# Fitting a nanobody to a glutaredoxin helix

How can a binder cover oily surface when charged side chains stand all around it? The site on this glutaredoxin from Georgenia centres on a helix where leucine, alanine and glycine alternate with arginine and glutamate. A binder has to pack against the former while leaving the latter a partner or access to water.

Target sequence: MTTRITIVTTPVCHFQEEVRQTLDALARDYPLEVREVALDSREGHALVNAHRPAMMPLVLVDDVYLSEGPLARRSLEGLLLARHEAVPAGR

Starting nanobody (VHH): EVQLVESGGGLVQAGDSLRLSCTASGRLSSDYLMAWFRQAPGKEREFVSVIILRSGVTDYADSVRGRFSISADSAKNTVYLQMNSLKPEDTAVYYCAVLELYDAVSSGRLTAFRHWGQGTQVTVSS

The two are predicted to dock like this:
Amino acid sequence: MTTRITIVTTPVCHFQEEVRQTLDALARDYPLEVREVALDSREGHALVNAHRPAMMPLVLVDDVYLSEGPLARRSLEGLLLARHEAVPAGR
Amino acid sequence: EVQLVESGGGLVQAGDSLRLSCTASGRLSSDYLMAWFRQAPGKEREFVSVIILRSGVTDYADSVRGRFSISADSAKNTVYLQMNSLKPEDTAVYYCAVLELYDAVSSGRLTAFRHWGQGTQVTVSS
Repeated sequence: MTTRITIVTTPVCHFQEEVRQTLDALARDYPLEVREVALDSREGHALVNAHRPAMMPLVLVDDVYLSEGPLARRSLEGLLLARHEAVPAGR
Repeated sequence: EVQLVESGGGLVQAGDSLRLSCTASGRLSSDYLMAWFRQAPGKEREFVSVIILRSGVTDYADSVRGRFSISADSAKNTVYLQMNSLKPEDTAVYYCAVLELYDAVSSGRLTAFRHWGQGTQVTVSS
């Protein structure tokens, strides 16, 4: 079961690289499909208009809002743990 | 300590609906994630649905998406699983579980669900 993550990005957001690094780390333990959408694209504008984030990047999980700015890492880890029953890998 | 009690299971016919409840006693904060799992005879336990209480974010296994709906009533410390269009393949013991989402620097990553209910049986006859 692959979890689809959409991140809406800008060229200059400070949180963006940290978010990418966190997603890369989680992808080693969970099947993730990460898609980046530029804010200045048609799709990026539509997503921002729909979710109205106050900070970038905007992160969606399976097309549902998760976070803006800093990644809600614990929430994402919990969702992934539930979906994949990663109990043997962690303890 | 959190204790979980499931209820609402039973015997129904294919196409029927059931609503499961999971009530938590003890500490319940907006930083908890509550999830439903199920285990059919002879099969491994599988994920069904999850809700993050603080944000309201939900997710579902593909096999139940569109038929099952998870919700919470934080005033009652209760999470519900509304199961519509039930199929014989949904027959299982359904368990609720809770995961704390606190940032415990010394404990590191989230590794396991530690609080589980006793389970409630759902049987769907054809």

All structures and outcomes here come from computation, and no binding has been measured. Residues are numbered sequentially along each chain, not by an antibody scheme.

The starting nanobody meets the target mainly between R74 and E85, using its three binding loops (CDR1 to CDR3) and part of its framework. Each round alters the parent sequence, meaning the best design so far, and every change is to the binder.

## Round 1: L101->Y

Problem: Binder L101, in CDR3, packs against target R74. How does tyrosine fare there?

Solution: The variant scores far below the parent sequence, and no reliable complex is predicted. Tyrosine can stack with arginine, but its rigid ring may not fit where leucine does.

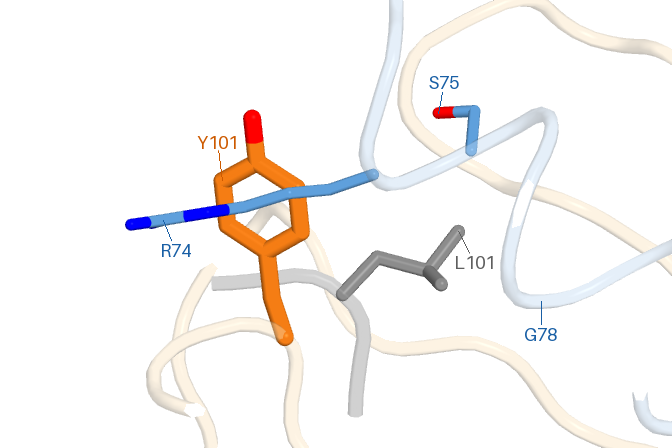
L101->Y near target R74, S75 and G78, with the old side chain gray, the new one orange and target residues blue. Throughout, dashed lines are the polar contacts of just the one model drawn; the text follows the consensus of the predictions, so the two can differ.

## Round 2: L99->V + L110->I

Problem: In CDR3, L99 touches target L81, and L110 touches target R74 and E77. What happens when both take side chains that branch closer to the backbone?

Solution: The pair scores below the parent sequence, with no trustworthy placement on the target. Shorter reach or altered loop shape could be responsible, but the two changes cannot be separated.

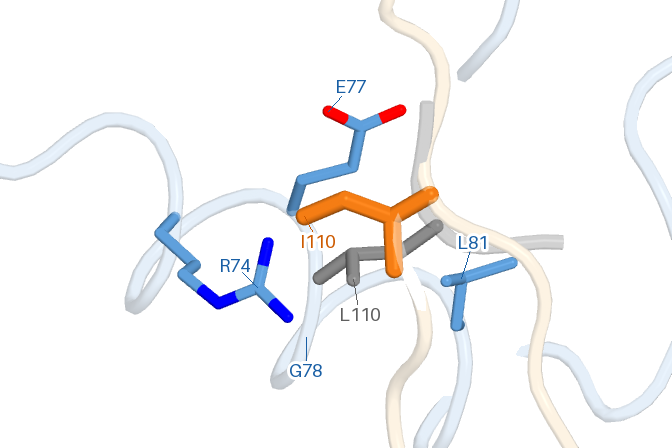
L110->I beside target R74, E77, G78 and L81.

## Round 3: D59->M

Problem: Binder D59, in CDR2, forms a salt bridge with target R83 and lies near the like-charged target D62. What does neutral methionine do?

Solution: It scores above the parent sequence and is carried forward. M59 packs against target L79 and R83. Added nonpolar contact and relief from repulsion probably outweigh the lost salt bridge.

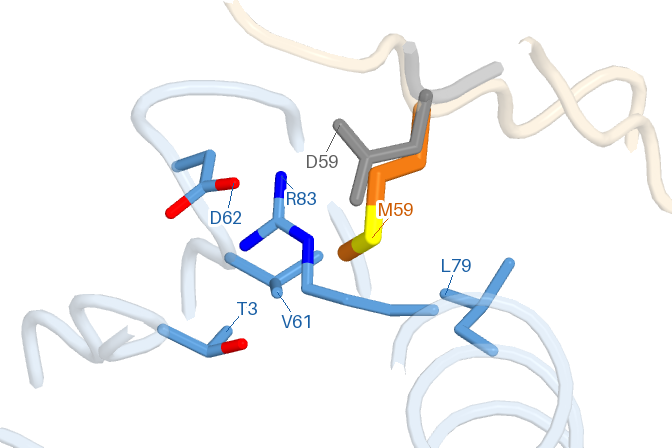
D59->M among target V61, D62, L79 and R83.

## Round 4: L101->A

Problem: Binder L101 packs against target R74 and hydrogen-bonds to it through the backbone. What follows from trimming it to alanine?

Solution: The score falls far below that of the parent sequence. A101 makes no lasting contact. Binder G108 and L110 also let go of target R74, and binder W116 leaves target E85, although binder L33 gains target L79. With tyrosine also faring badly, leucine's particular shape may help position CDR3.

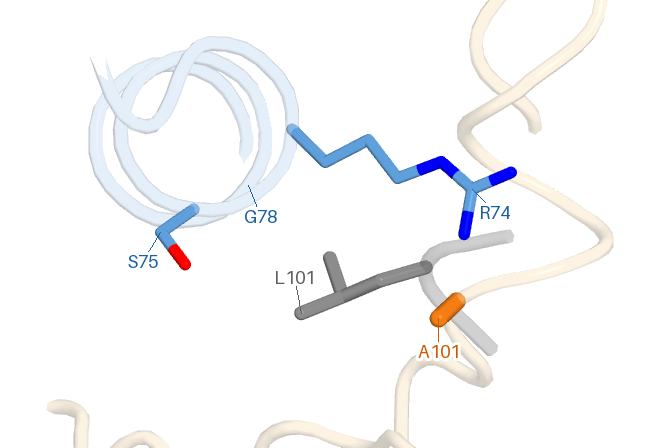
L101->A near target R74, S75 and G78.

## Round 5: A35->G + L110->R

Problem: Binder A35, in CDR1, grazes target A82, while L110 rests on target R74 and E77. How do glycine and arginine compare?

Solution: They score about level with the parent sequence, which stays. The binder shifts, G35 loses its contact, and R110 only brushes target Y30, L81 and E85. Other contacts with target R74, L79 and L81 disappear, so the contacts alone do not explain the tie.

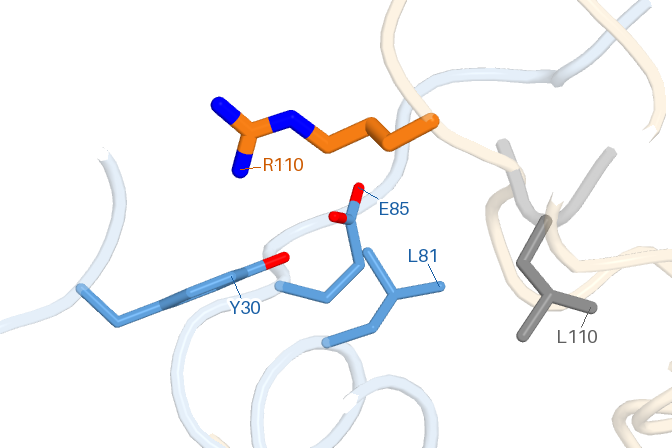
L110->R near target Y30, L81 and E85, with the old binder overlaid on the new pose.

## Round 6: Y102->K + A104->V

Problem: Neither Y102 nor A104, both in CDR3, has a lasting hold on the target. What do lysine and valine bring?

Solution: This variant scores above the parent sequence and replaces it. V104 packs against target E77 and L81, while K102 just reaches target R74. Binder L99 loses target L81, and binder G108 and L110 lose target R74. Valine's new packing is a plausible source of the gain, though it is not tested alone.

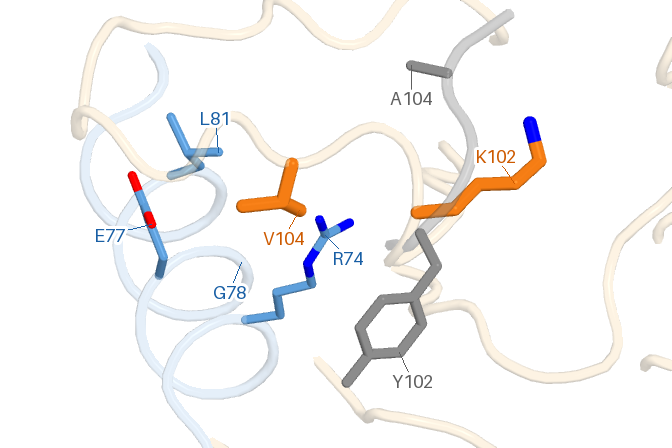
A104->V and Y102->K near target R74, E77, G78 and L81, with the old binder overlaid on the new pose.

## Round 7: L33->Y + S106->E

Problem: Binder L33, in CDR1, lies on target G78, and S106, in CDR3, skims target R73 and E77. What is the effect of tyrosine and glutamate?

Solution: The result is far below the parent sequence, and the binder's position becomes uncertain. Glycine lets a partner come close to the helix, where tyrosine may be too bulky. Glutamate could also be repelled by target E77.

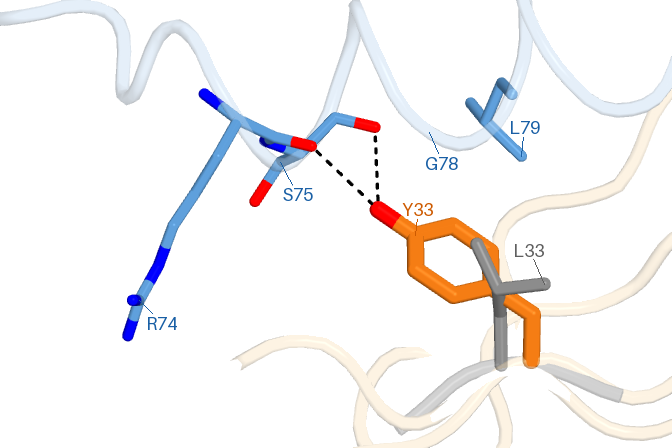
L33->Y facing target R74, S75, G78 and L79.

## Round 8: M59->Y + D103->Q

Problem: Binder M59 contacts target L79 and R83, while D103, in CDR3, has no regular partner on the target. How do tyrosine and glutamine score?

Solution: Far below the parent sequence. Y59 keeps target L79 but loses R83, and Q103 finds no partner. The binder shifts, pulling its V50 and I52 off target L79 and its V50 off target A82. Binder V57 gains target Y65 and binder F113 gains target L81, apparently too little to compensate. The rigid ring may be dislodging CDR2.

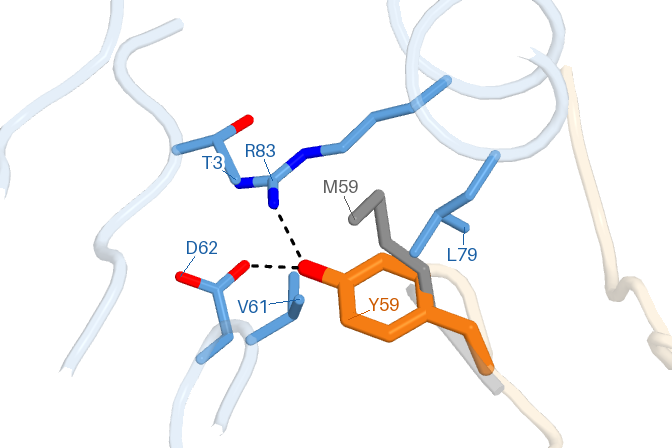
M59->Y among target V61, D62, L79 and R83.

## Round 9: M59->D + V104->A

Problem: Binder M59 sits on target L79 and R83, and V104 on target E77 and L81. What if both return to their starting residues?

Solution: The double reversal scores far below the parent sequence and yields no dependable complex. It removes nonpolar packing at both places and restores an acid near target D62. K102 is still present, so it seems unable to sustain the earlier gains by itself.

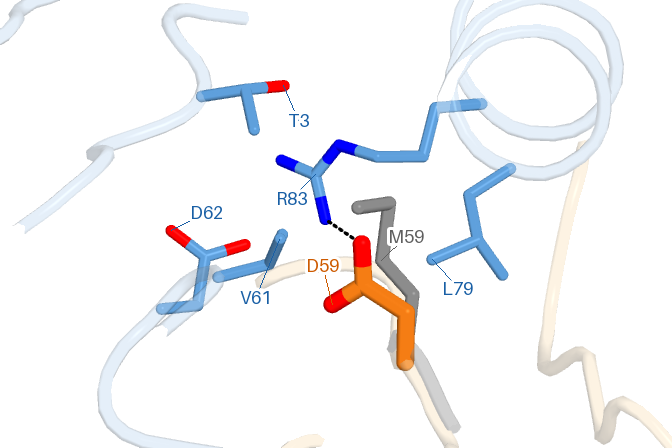
M59->D among target V61, D62, L79 and R83.

## Round 10: S107->H + F113->R

Problem: In CDR3, S107 makes no consistent target contact, and F113 packs against target A82 and E85. How do histidine and arginine fare?

Solution: The score roughly matches that of the parent sequence, which is retained. Neither new residue holds the target, and the binder moves. Its D31 forms a salt bridge with target R74, and its L33 and L99 gain target L79 and A82, respectively. Meanwhile, binder F37 loses target A82, and binder V104 loses target E77 and L81. Gains and losses may cancel.

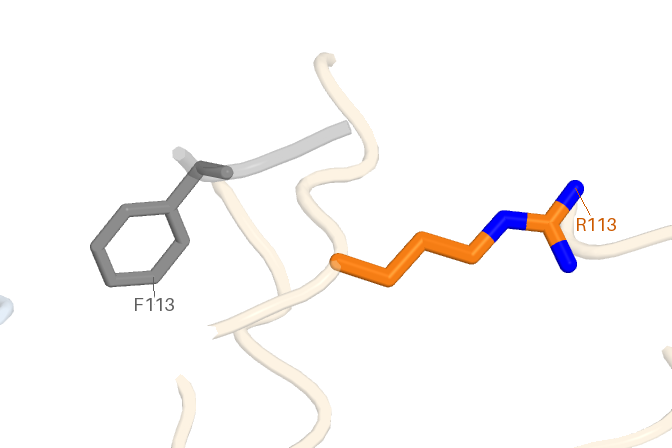
F113->R, with the old binder overlaid on the new pose and no target residue near enough to draw.

## Round 11: T58->G + V104->R

Problem: Binder T58, in CDR2, lightly touches target V64, and V104 packs against target E77 and L81. What comes of glycine and arginine?

Solution: Together they score below the parent sequence. R104 forms a salt bridge with target E77 but gives up L81, and G58 grazes target L79. Binder M59, L101 and L110 gain target V61, R74 and E77, respectively, while binder F37 loses target A82. An exposed salt bridge may be worth less than valine's packing, or glycine may loosen CDR2.

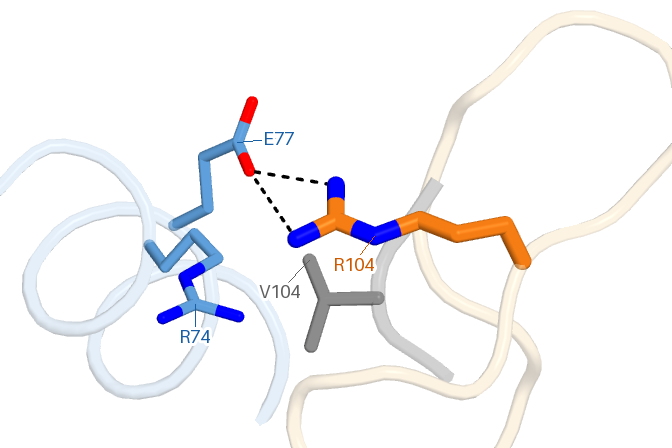
V104->R near target R74 and E77, with the old binder overlaid on the new pose.

## Round 12: L110->F

Problem: Binder L110 now rests against target Y30 and L81. Does phenylalanine make a difference?

Solution: Hardly any: it scores on a par with the parent sequence and is not adopted. F110 has no persistent target contact, which suggests that leucine's packing here contributes little.

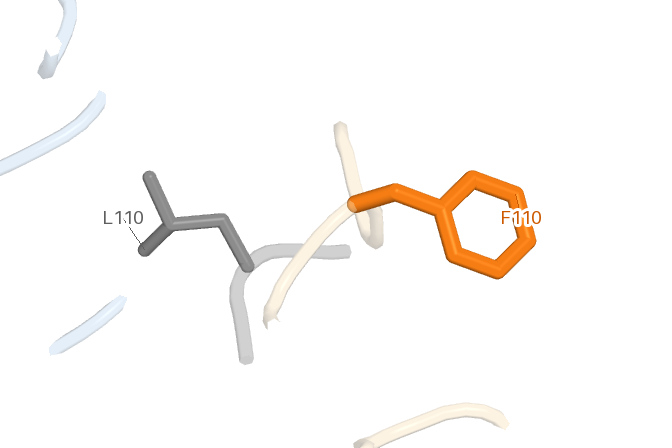
L110->F, with the old binder overlaid on the new pose and no target residue near enough to draw.

## Round 13: V50->W + K102->W

Problem: Binder V50, in CDR2, packs against target L79 and A82, and K102 brushes target R74. What do two tryptophans do?

Solution: They score far below the parent sequence, leaving no credible binding arrangement. Position 50 is central to the interface and probably lacks room for a double ring, although W102 may contribute too.

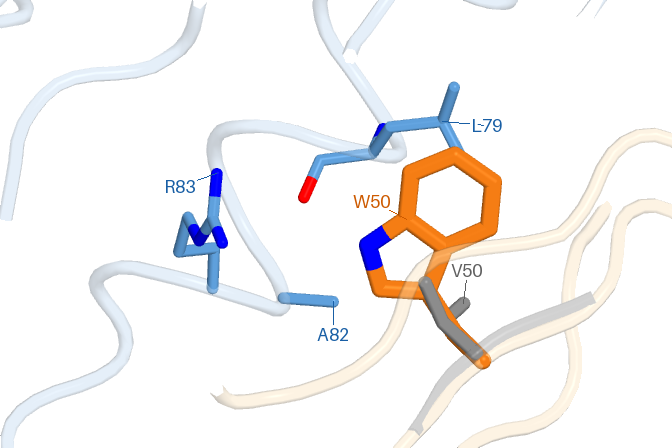
V50->W near target L79, A82 and R83, with the variant overlaid on the earlier design's pose.

## Round 14: V104->F + F113->M

Problem: Binder V104 contacts target E77 and L81, and F113 contacts target A82 and E85. What happens with phenylalanine at 104 and methionine at 113?

Solution: The design lands far below the parent sequence and cannot be placed with confidence. Since position 113 accepts arginine in round 10, crowding of the helix by F104 is the likelier cause, though unproven.

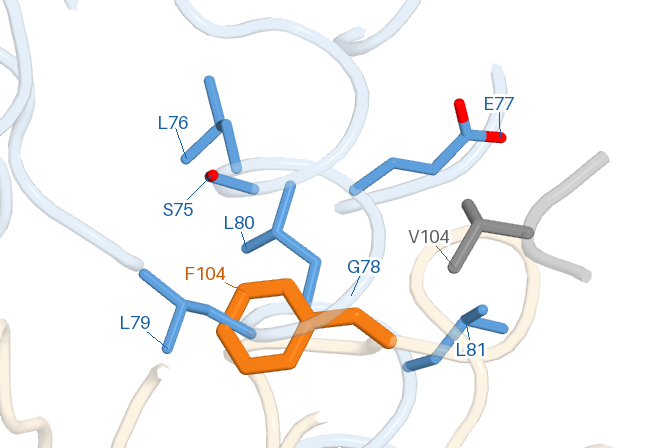
V104->F against target residues S75 to L81, with the variant overlaid on the earlier design's pose.

## Round 15: A112->E

Problem: Binder A112, in CDR3, just reaches target E85. How does glutamate score?

Solution: About even with the parent sequence, which remains in place. E112 forms a salt bridge with target R91, the last residue of the chain. A pair so close to the terminus is probably mobile and wet, and so adds little.

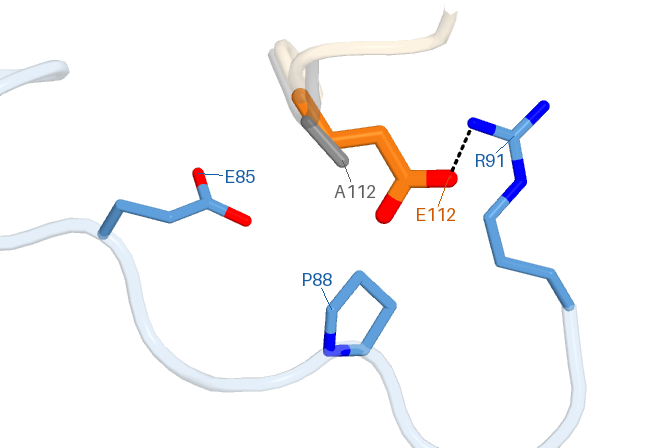
A112->E near target E85, P88 and R91.

## Round 16: L101->P + S106->D

Problem: Binder L101 now only grazes target R74 and S75, and S106 skims target R73 and E77. Where do proline and aspartate leave the design?

Solution: Far below the parent sequence. P101 packs against target R74 and binder L33 gains target L79, while D106 loses contact. These contacts do not account for the drop. Proline may distort CDR3, consistent with leucine shaping the loop, but an acid near target E77 is also suspect.

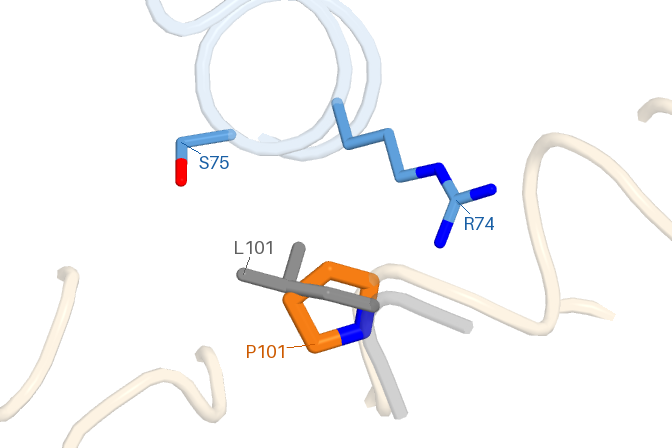
L101->P beside target R74 and S75.

## Round 17: V105->G + F113->L

Problem: In CDR3, V105 lightly touches target E77, and F113 packs against target A82 and E85. What is the result of making both smaller?

Solution: The variant scores above the parent sequence and takes its place. G105 still grazes target E77, L113 keeps target E85 but not A82, and the binder's framework D62 gains target M1. Smaller side chains may let CDR3 settle better, but the contacts give no clear explanation and neither change is isolated.

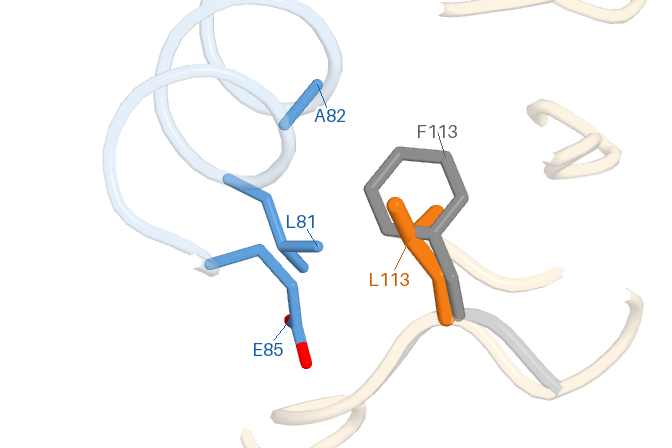
F113->L near target L81, A82 and E85.

## The resulting design

The best design is the one from round 17, carrying D59->M + Y102->K + A104->V + V105->G + F113->L. It scores far above the starting nanobody, and its interface is predicted with confidence.

Final sequence: EVQLVESGGGLVQAGDSLRLSCTASGRLSSDYLMAWFRQAPGKEREFVSVIILRSGVTMYADSVRGRFSISADSAKNTVYLQMNSLKPEDTAVYYCAVLELKDVGSSGRLTALRHWGQGTQVTVSS

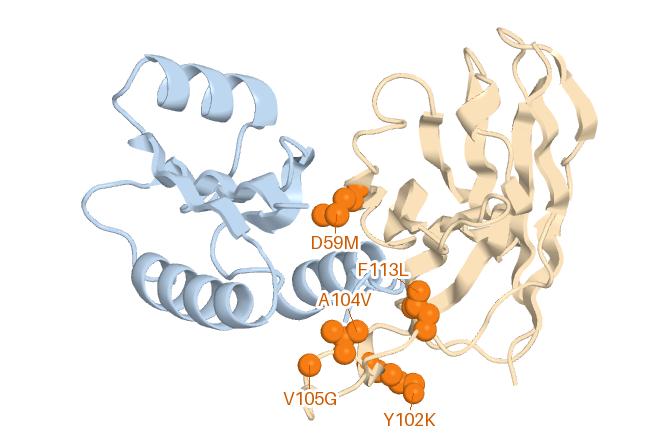
The whole final complex, with the target pale blue, the binder pale orange and side chains that differ from the start as orange spheres.

## What this target wants from a binder

The predictions favor close nonpolar packing along the target helix from S75 to E85. Binder L33 covers target G78, V50 and I52 share target L79, and framework F37 and F47 flank target A82. Binder L113 and W116 lie against target E85. At the margin, binder V57 touches target L66 and binder R65 forms a salt bridge with target D62.

The clearest gain is flexible, neutral methionine at binder position 59, against target L79 and R83. Compact valine appears to suit position 104, which ends up on target E77 and G78. Leucine is favored at 101, perhaps for loop shape, whereas 110 and 112 are more forgiving.

The predictions argue against replacing binder L101 or restoring an acid at 59. On the weaker evidence of paired changes, they also discourage aromatic rings at 33, 50, 59 and 104, and acids at 106. New salt bridges bring no predicted improvement in these rounds, so well-fitted nonpolar side chains look like the better route to this helix.